Engineer: The target is the bacterial Activator of Hsp90 ATPase homologue 1/2-like C-terminal domain-containing protein: MLLDLEVSSSLEINASKEKVWKGLTDPDIIKDYLYGTNTVTDWKVGSEILFQGEWEGKQYRDKGVILEIIPNELISYSYWSGFSGIEDKPENYSTVTYKIEPVGDDRTKFTWVQKGFASEQNYEHSNSGMEEFLKSIKAVIEK

The starting antibody Fv, numbered sequentially along each chain, is: VH: QVQLVQSGAEVKKPGSSVKVSCKASGGTYPSSFAHWVRQAPGQGLEWIGRIDLNSGTTNYNQKFKGRATITADKSTSTAYMELSSLRSEDTAVYYCARDLFFMDRVSLYWGQGTLVTVSS VL: QIQLTQSPSSLSASVGDRVTITCSASSSVYNIYWYQQKPGKAPKAWIYYTKVLFSGVPSRFSGSGSGTDYTLTISSLQPEDFATYYCQQYDSLPYTFGGGTKVEIK

Computed backbone of the complex, before any changes:
């Protein structure tokens, strides 16, 4: 059972919305800001999304389902990890949403929203780290 | 791997203060919190407080009534805990701990401990 | 503040035994962490979120529970498992530990 909490953070990226979209959907670019995580999906509503890799000697395979796609504007997917401490059941999936809003020539507002957390500690960790995480995404995309 | 190295043992008189340092090295994932925990001889573990390494926000066990102060210096990757108005009951091994967090994955690393002895 | 009561405070067991340690919370918590500590050493992180093993922890260890009642189980005790085990809650400030369970060789 997830806590009804939300983490939301935004920043501006010095790139077009199309370049931001590529950075959010190209698995090779995603690896650079997700610490080597292999992202596997076709980015179609109803399809599975997988986040795979190795962390401290343990394989991980987090998963979800693509909920909404509006090209260059919005991505939403459900998300569950076997490391969350809660069972793989539909009610235990969080929702992650990426929002992309052009704000000028080669300037884009990117927003990450995550709803639903397995525990207060998961929430506190996510909330504490989100701004720095978005800065790393920005740095990778702007290269 | 993250390694936490704490400052050396200290002998203090009642009423004085002690400041223990905890320097982190290694690791590639962001950490969220640094914690301080103590263990009196022959006793269990007691949480003192934490600092959010990103925001600087602190939380303390009220038992310490403002005697504990936790700080961090991001440029040196070092966290500090200062305990004032020391009493003999404060004799303990003081541990720092840091968590690393990535997509629901947690690692929690402990320093080697710092013995603080309070005696007259 | 949430108090954690561990039971038993100590136990003696033989290599190969199944060992169960309990941790009871004074009010409901979402998760319990477990730590292993050997004499003269810092605690080691063992289990987080009630049942997820930290890296390097042998699969003979498991955790379970919900609400106020939690357990750590060692399915087949090994010589290196003789230690003191602590539970901890991270749900409510101040964070608190159980009193420990010392596991000794019989």
């Amino acid at each position: 059972m997830l806590l009804d909490l939300e983490v939301s953070s935004s920043l501006e990226i010095n790139a077009s919305k199309e370049k931001v979209w590529k950075g959010l959907t190209d698995p090779d670019i995603i690896k650079d800001y997700l610490y080597g995580t292999n992202t596997v999906t076709d980015w179609k509503v109803g399809s599975e999304i997988l986040f795979q890799g190795e962390w401290e000697g343990k394989q991980y395979r987090d998963k979800g389902v693509i909920l909404e796609i509006i090209p260059n504007e919005l991505i939403s997917y459900s998300y569950w990890s076997g490391f969350s401490g809660i069972e793989d059941k539909p009610e235990n999936y969080s929702t992650v949403t990426y929002k992309i809003e052009p704000v000028g020539d080669d300037r884009t507002k990117f927003t990450w929203v995550q709803k639903g957390f397995a525990s207060e500690q998961n929430y506190e960790h996510s909330n504490s780290g989100m701004e720095e995480f978005l800065k790393s995404i920005k740095a990778v995309i702007e290269k | 791997q993250v390694q936490l190295v704490q400052s050396g043992a200290e002998v203090k008189k009642p009423g004085s203060s002690v400041k223990v340092s905890c320097k982190a090295s290694g690791g590639t994932y962001p950490s969220s919190f640094a914690h301080w925990v103590r263990q009196a001889p022959g006793q269990g573990l007691e949480w003192i407080g934490r600092i959010d390494l990103n925001s600087g926000t602190t939380n303390y066990n009220q038992k310490f009534k403002g005697r504990a102060t936790i700080t961090a210096d991001k440029s040196t990757s070092t966290a500090y805990m200062e305990l004032s108005s020391l009493r003999s009951e404060d004799t303990a091994v003081y541990y720092c701990a840091r968590d690393l967090f990535f997509m629901d994955r947690v690692s929690l690393y402990w320093g080697q401990g710092t013995l603080v002895t309070v005696s007259s | 503040q949430i108090q954690l009561t561990q039971s038993p405070s100590s136990l003696s067991a033989s290599v190969g035994d199944r060992v169960t340690i309990t941790c009871s919370a004074s009010s409901s918590v979402y998760n319990i962490y477990w730590y292993q500590q050997k004499p003269g050493k810092a605690p080691k992180a063992w289990i987080y979120y009630t049942k997820v093993l930290f890296s390097g922890v042998p699969s003979r260890f498991s955790g379970s529970g919900s609400g106020t009642d939690y357990t750590l189980t060692i399915s087949s005790l090994q010589p290196e498992d003789f230690a003191t085990y602590y539970c901890q809650q991270y749900d409510s400030l101040p964070y608190t530990f159980g009193g420990g369970t010392k596991v000794e060789i019989k």

Analyst: All structures and effects here are computed predictions, unconfirmed by experiment.

Engineer: The first design combines VH F33E and VL Y33H. VH F33 lies against target E124, H125 and S128, and VL Y33 hydrogen-bonds to target Q121. What happens?

Analyst: The modelled interaction gets much weaker, and the antibody cannot be placed reliably. A carboxylate beside target E124 may be repelled, but either substitution could be responsible. The starting design remains the template.

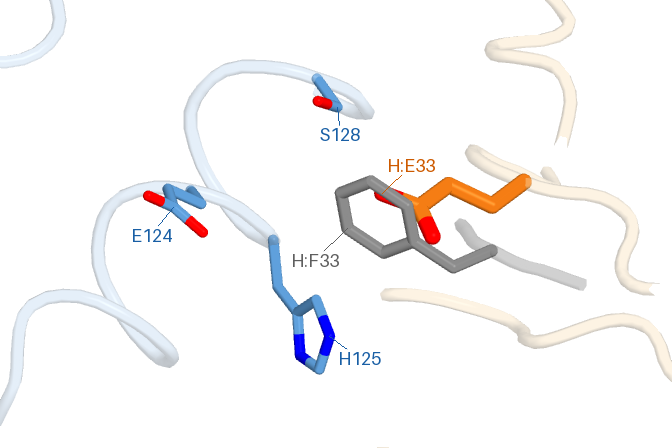
VH F33E is shown with the old side chain gray, the new one orange, and target E124, H125 and S128 blue. Dashes in these pictures mark polar contacts in a single prediction; the discussion ignores those that don't recur across predictions.

Engineer: VH F101, in CDR-H3, rests on target N122 and H125. What does F101T do?

Analyst: It leaves the modelled interaction about the same and is not kept. Threonine still touches target H125 and adds a hydrogen bond to it, which may offset the lost ring.

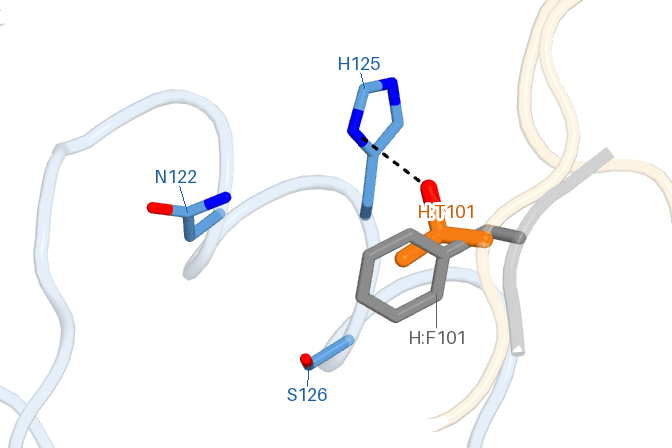
VH F101T is shown with target N122, H125 and S126.

Engineer: What about VH L100Y with VL Y30S? VH L100 has no consistent target contact, while VL Y30, in CDR-L1, touches target L3.

Analyst: The modelled interaction gets stronger, so this becomes the template. VH Y100 also lacks a steady partner, VL S30 just grazes target S119, and VH V106 now meets target H125. The loops may settle differently, though neither substitution can be credited alone.

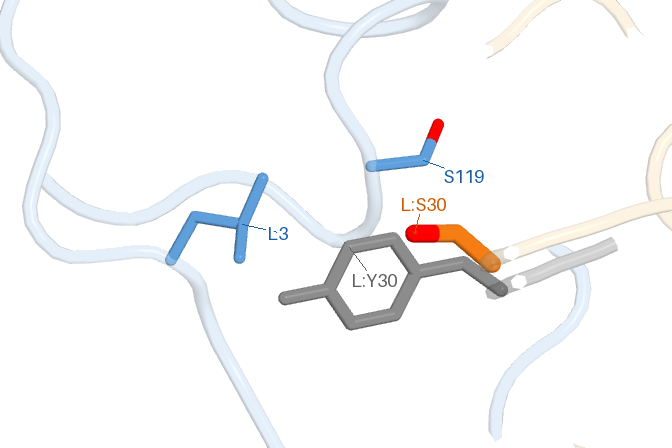
VL Y30S is shown with target L3 and S119.

Engineer: VH D99, in CDR-H3, hydrogen-bonds to target H125. How does D99L fare?

Analyst: It makes the modelled interaction much weaker. Leucine touches target H125 but cannot hydrogen-bond through its side chain. VH N54 also loses a hydrogen bond and packing with target S128, and VH M103 leaves target L34. The histidine seems to need a polar partner here, and aspartate stays.

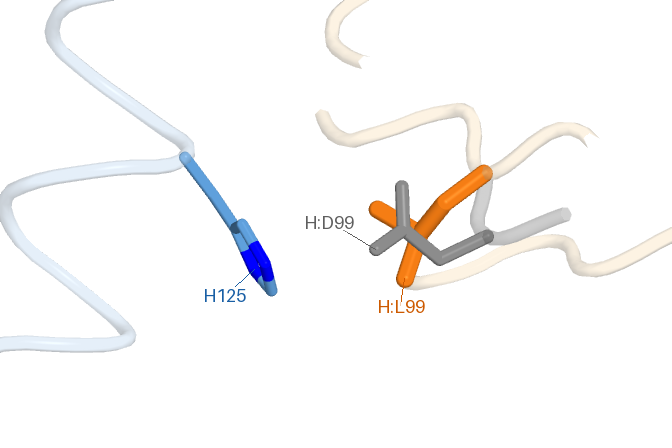
VH D99L is shown with target H125.

Engineer: And VH F33I alone, replacing the CDR-H1 ring that covers target E124, H125 and S128?

Analyst: The modelled interaction gets weaker, so phenylalanine stays. Isoleucine only brushes target S128, and VH N54 loses contacts with that serine. New links from VH K74 to target E132 and VL Y49 to target H125 do not compensate. A branched side chain probably cannot cover this helix as a flat ring does.

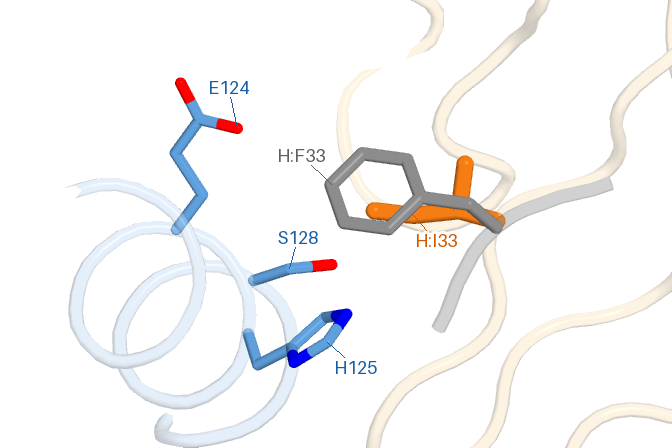
VH F33I is shown with target E124, H125 and S128.

Engineer: VL Y90, in CDR-L3, touches target Q121 and hydrogen-bonds to it through the backbone. What follows from Y90A?

Analyst: The modelled interaction hardly changes, and the template stands. Alanine keeps both contacts, while VH F102 gains target W55 and VL Y49 bonds to target H125. A backbone hydrogen bond needs no ring, which may explain the tolerance.

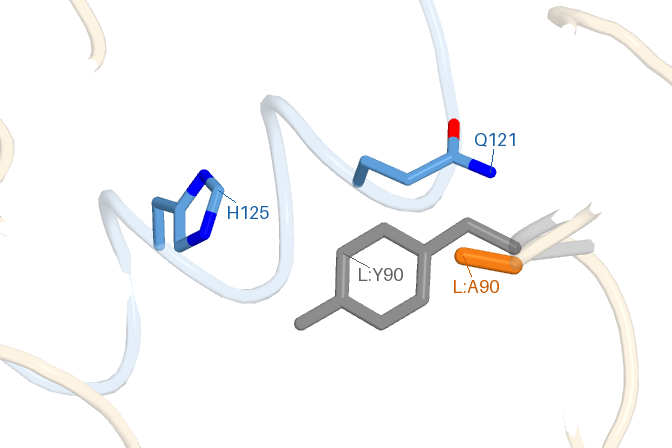
VL Y90A is shown with target Q121 and H125.

Engineer: In the same loop, VL L93 has no lasting contact with the target. What does L93F bring?

Analyst: There is no real change in the modelled interaction, so leucine stays. Phenylalanine finds no partner either, apparently sitting too far away to matter.

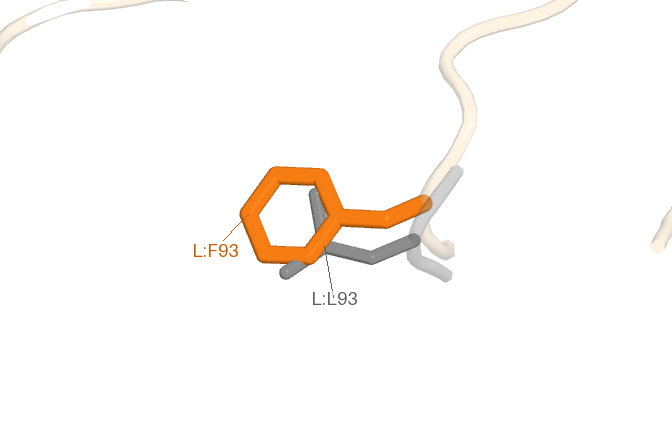
VL L93F is shown with no target residue near enough to draw.

Engineer: Next, VH Y29F comes with VL K51S. VH Y29 lies against target Y35 and W55, and VL K51 against target G85. What is the result?

Analyst: The modelled interaction holds about level, and neither is adopted. Phenylalanine keeps both aromatic neighbours, suggesting the hydroxyl is dispensable. Serine scarcely reaches target G85, with no evident cost in this pairing.

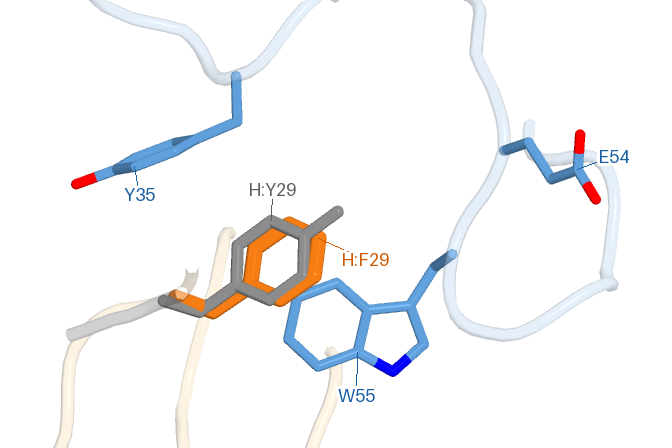
VH Y29F is shown with target Y35, E54 and W55.

Engineer: VH N54, in CDR-H2, hydrogen-bonds to the side chain and backbone of target S128, and framework residue VL Y48 skims target F83. How do VH N54D and VL Y48R do together?

Analyst: With these, the modelled interaction gets weaker, and both are dropped. Aspartate loses those bonds and sits near target E131 and E132, where repulsion is plausible. Arginine only grazes target W55 and F83, while VL K51 and V52 lose their contacts, so either substitution may contribute.

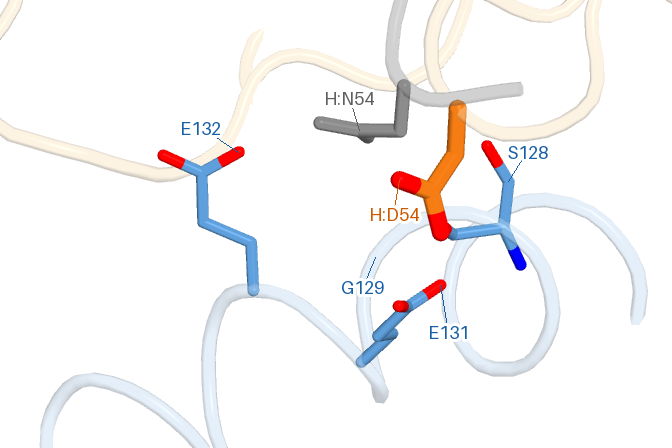
VH N54D is shown with target S128, G129, E131 and E132.

Engineer: Suppose VH F102P is paired with VL Y48F. VH F102 sits against target L34 and Y35, and VL Y48 lightly touches target F83.

Analyst: The modelled interaction gets far weaker, leaving the template as it is. VL F48 settles against target F83, but proline holds only target Y35, and VH M103 loses target F51. Proline removes an aromatic ring and constrains the CDR-H3 backbone, making it a likely cause, although it is not isolated.

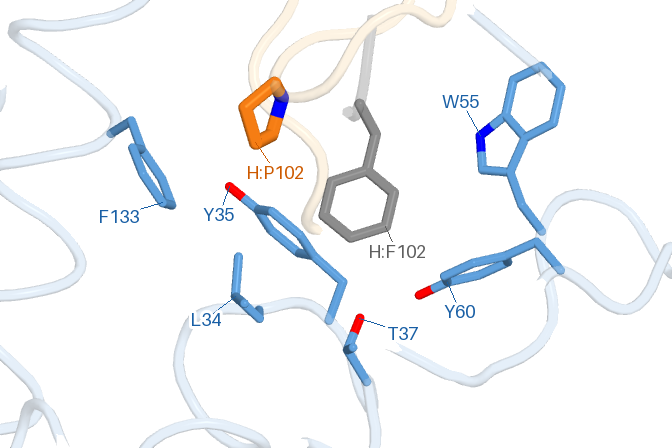
VH F102P is shown with target L34, Y35, T37, W55, Y60 and F133.

Engineer: VL V52, in CDR-L2, leans on target F83. What about V52I?

Analyst: The modelled interaction is essentially unchanged, so valine stays. Isoleucine makes the same hydrophobic contact, and its extra carbon seems to add nothing.

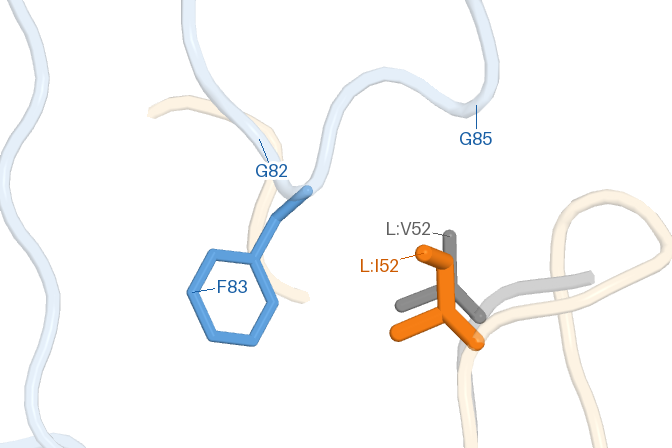
VL V52I is shown with target G82, F83 and G85.

Engineer: Now take VH R105D with VL Y49F. VH R105 lies among target W55, Y60 and F83 and forms a salt bridge with target D62. VL Y49 touches target S84 and N122.

Analyst: A much weaker modelled interaction results, with no dependable placement, and the pair is discarded. Aspartate would face target D62 with a like charge and lacks arginine's reach along the rings. That is a plausible reason, but the lost VL hydroxyl could also matter.

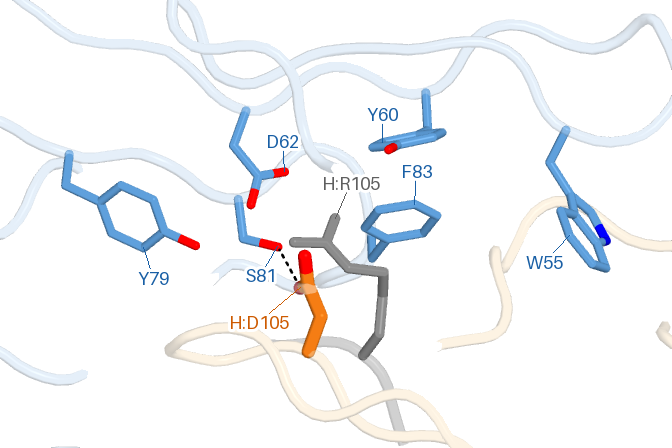
VH R105D is shown with target W55, Y60, D62, Y79, S81 and F83.

Engineer: VL D91, in CDR-L3, makes only glancing contact with target Q121. How does D91E compare?

Analyst: The modelled interaction stays about where it is, as does the template. Glutamate keeps the charge and the same marginal contact. VH K74 gains a salt bridge to target E132 and VH F102 meets target W55, without apparent benefit.

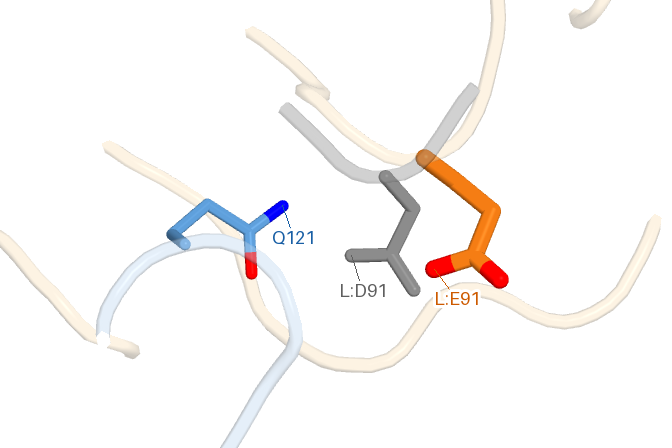
VL D91E is shown with target Q121.

Engineer: What happens with VH Y29M plus VH M103T? The tyrosine touches target Y35 and W55, and the methionine nestles against target L34, F51 and Y79.

Analyst: The modelled interaction gets much weaker, and neither is kept. The antibody shifts: VH M29 has no steady contact, while VH T103 meets target F133 and bonds through its backbone to target H125 and S126. VH D99 loses its hydrogen bond, and VH D104 approaches the like-charged target D62. Lost hydrophobic anchoring at either position may let the antibody slide.

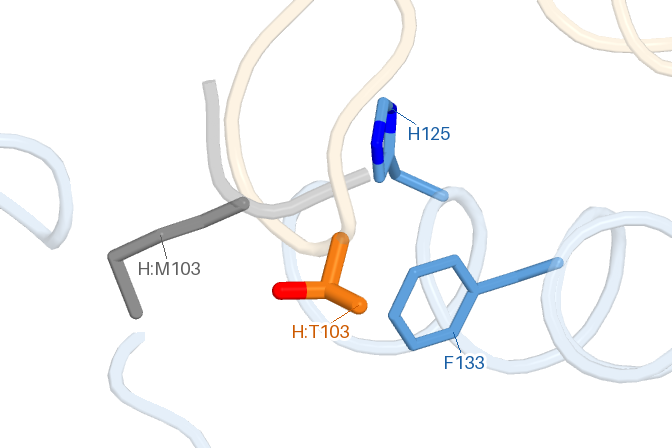
VH M103T is shown with target H125 and F133, with the old binder laid onto the new pose.

Engineer: VH F33Q puts an amide in place of the ring against target E124, H125 and S128. What is the effect?

Analyst: The modelled interaction gets weaker, and the template is retained. Glutamine only skims target E124 and H125, though VH K74 gains a salt bridge to target E132. Since both glutamine and isoleucine fall short, the ring's broad shape probably matters beyond hydrophobicity alone.

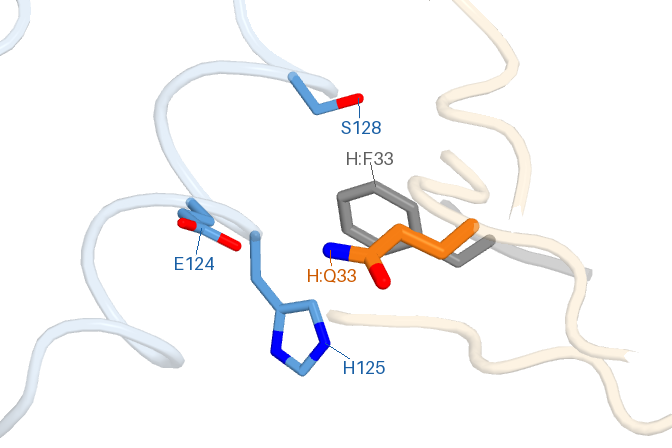
VH F33Q is shown with target E124, H125 and S128.

Engineer: VL N31, in CDR-L1, brushes target S119 and Q121. What does N31S do?

Analyst: It makes the modelled interaction stronger and joins the template. Serine itself only grazes target S119, but VL S30 now hydrogen-bonds to the backbone of target E120. VL Y49 also touches target Q121 and bonds to target H125. The smaller side chain may let its neighbours settle against the helix.

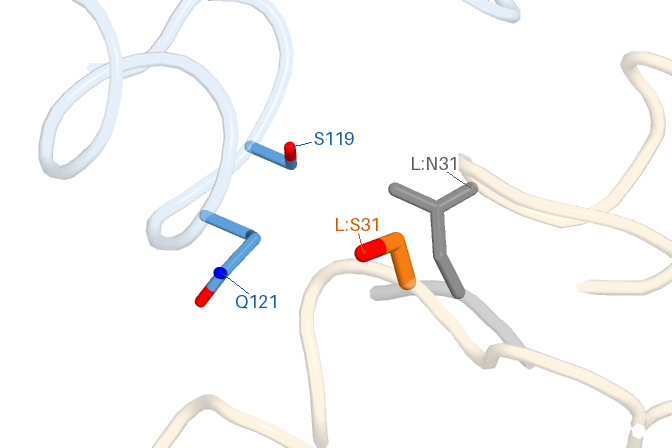
VL N31S is shown with target S119 and Q121.

Engineer: Consider VH R50N with VH R105F. VH R50, in CDR-H2, forms a salt bridge with target E124. VH R105 pairs with target D62 amid target W55, Y60 and F83.

Analyst: The modelled interaction gets far weaker, no trustworthy arrangement emerges, and both arginines stay. Neither replacement can form a salt bridge, which probably leaves the target's acids unpaired, though the two effects cannot be separated.

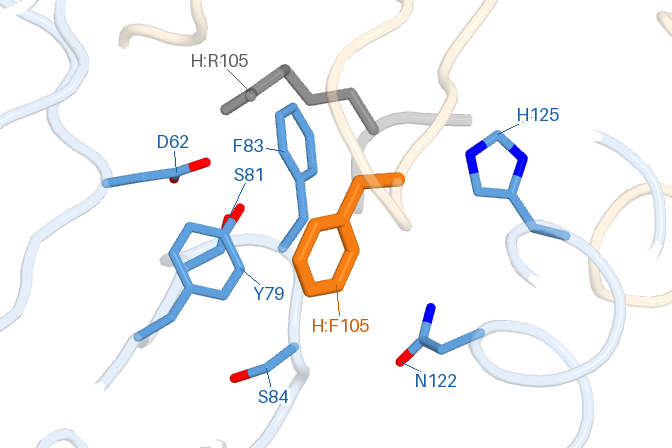
VH R105F is shown with target D62, Y79, S81, F83, S84, N122 and H125.

Engineer: Which design comes out best overall?

Analyst: The one carrying VH L100Y, VL Y30S and VL N31S, whose modelled interaction is much stronger than at the start: VH: QVQLVQSGAEVKKPGSSVKVSCKASGGTYPSSFAHWVRQAPGQGLEWIGRIDLNSGTTNYNQKFKGRATITADKSTSTAYMELSSLRSEDTAVYYCARDYFFMDRVSLYWGQGTLVTVSS VL: QIQLTQSPSSLSASVGDRVTITCSASSSVSSIYWYQQKPGKAPKAWIYYTKVLFSGVPSRFSGSGSGTDYTLTISSLQPEDFATYYCQQYDSLPYTFGGGTKVEIK

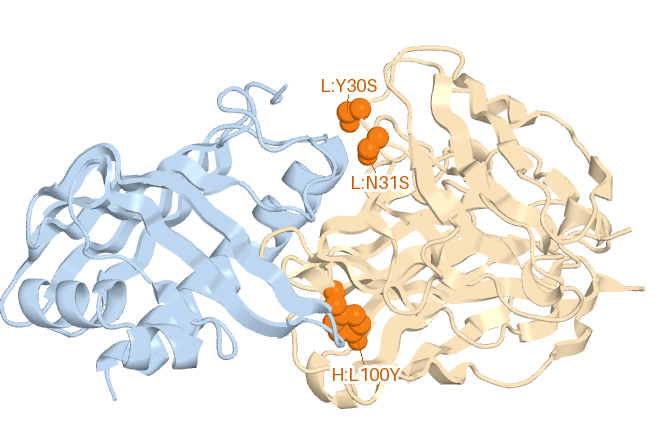
The whole final complex is shown with the target pale blue, the binder pale orange, and side chains that differ from the start as orange spheres.

Engineer: What does this target want from a binder?

Analyst: Along the target helix bearing E124, H125 and S128, the predictions favor an aromatic ring at VH 33 and a hydrogen-bonding aspartate at VH 99. Single substitutions support both. Paired substitutions suggest keeping VH R50 and R105 opposite target E124 and D62, and a neutral amide at VH 54. They also point to an aromatic at VH 29 and bulky hydrophobic residues at VH 102 and 103, against the target patch of L34, Y35, F51, W55 and Y79.

In CDR-L1, the predictions favor small serines at VL 30 and 31, although the first comes only alongside VH L100Y. VL 52, 90, 91 and 93 tolerate the substitutions tried without gain. The predictions argue against removing the VH 33 ring or making VH 99 nonpolar and, less directly, against proline at VH 102 or new negative charges facing target D62, E124, E131 or E132.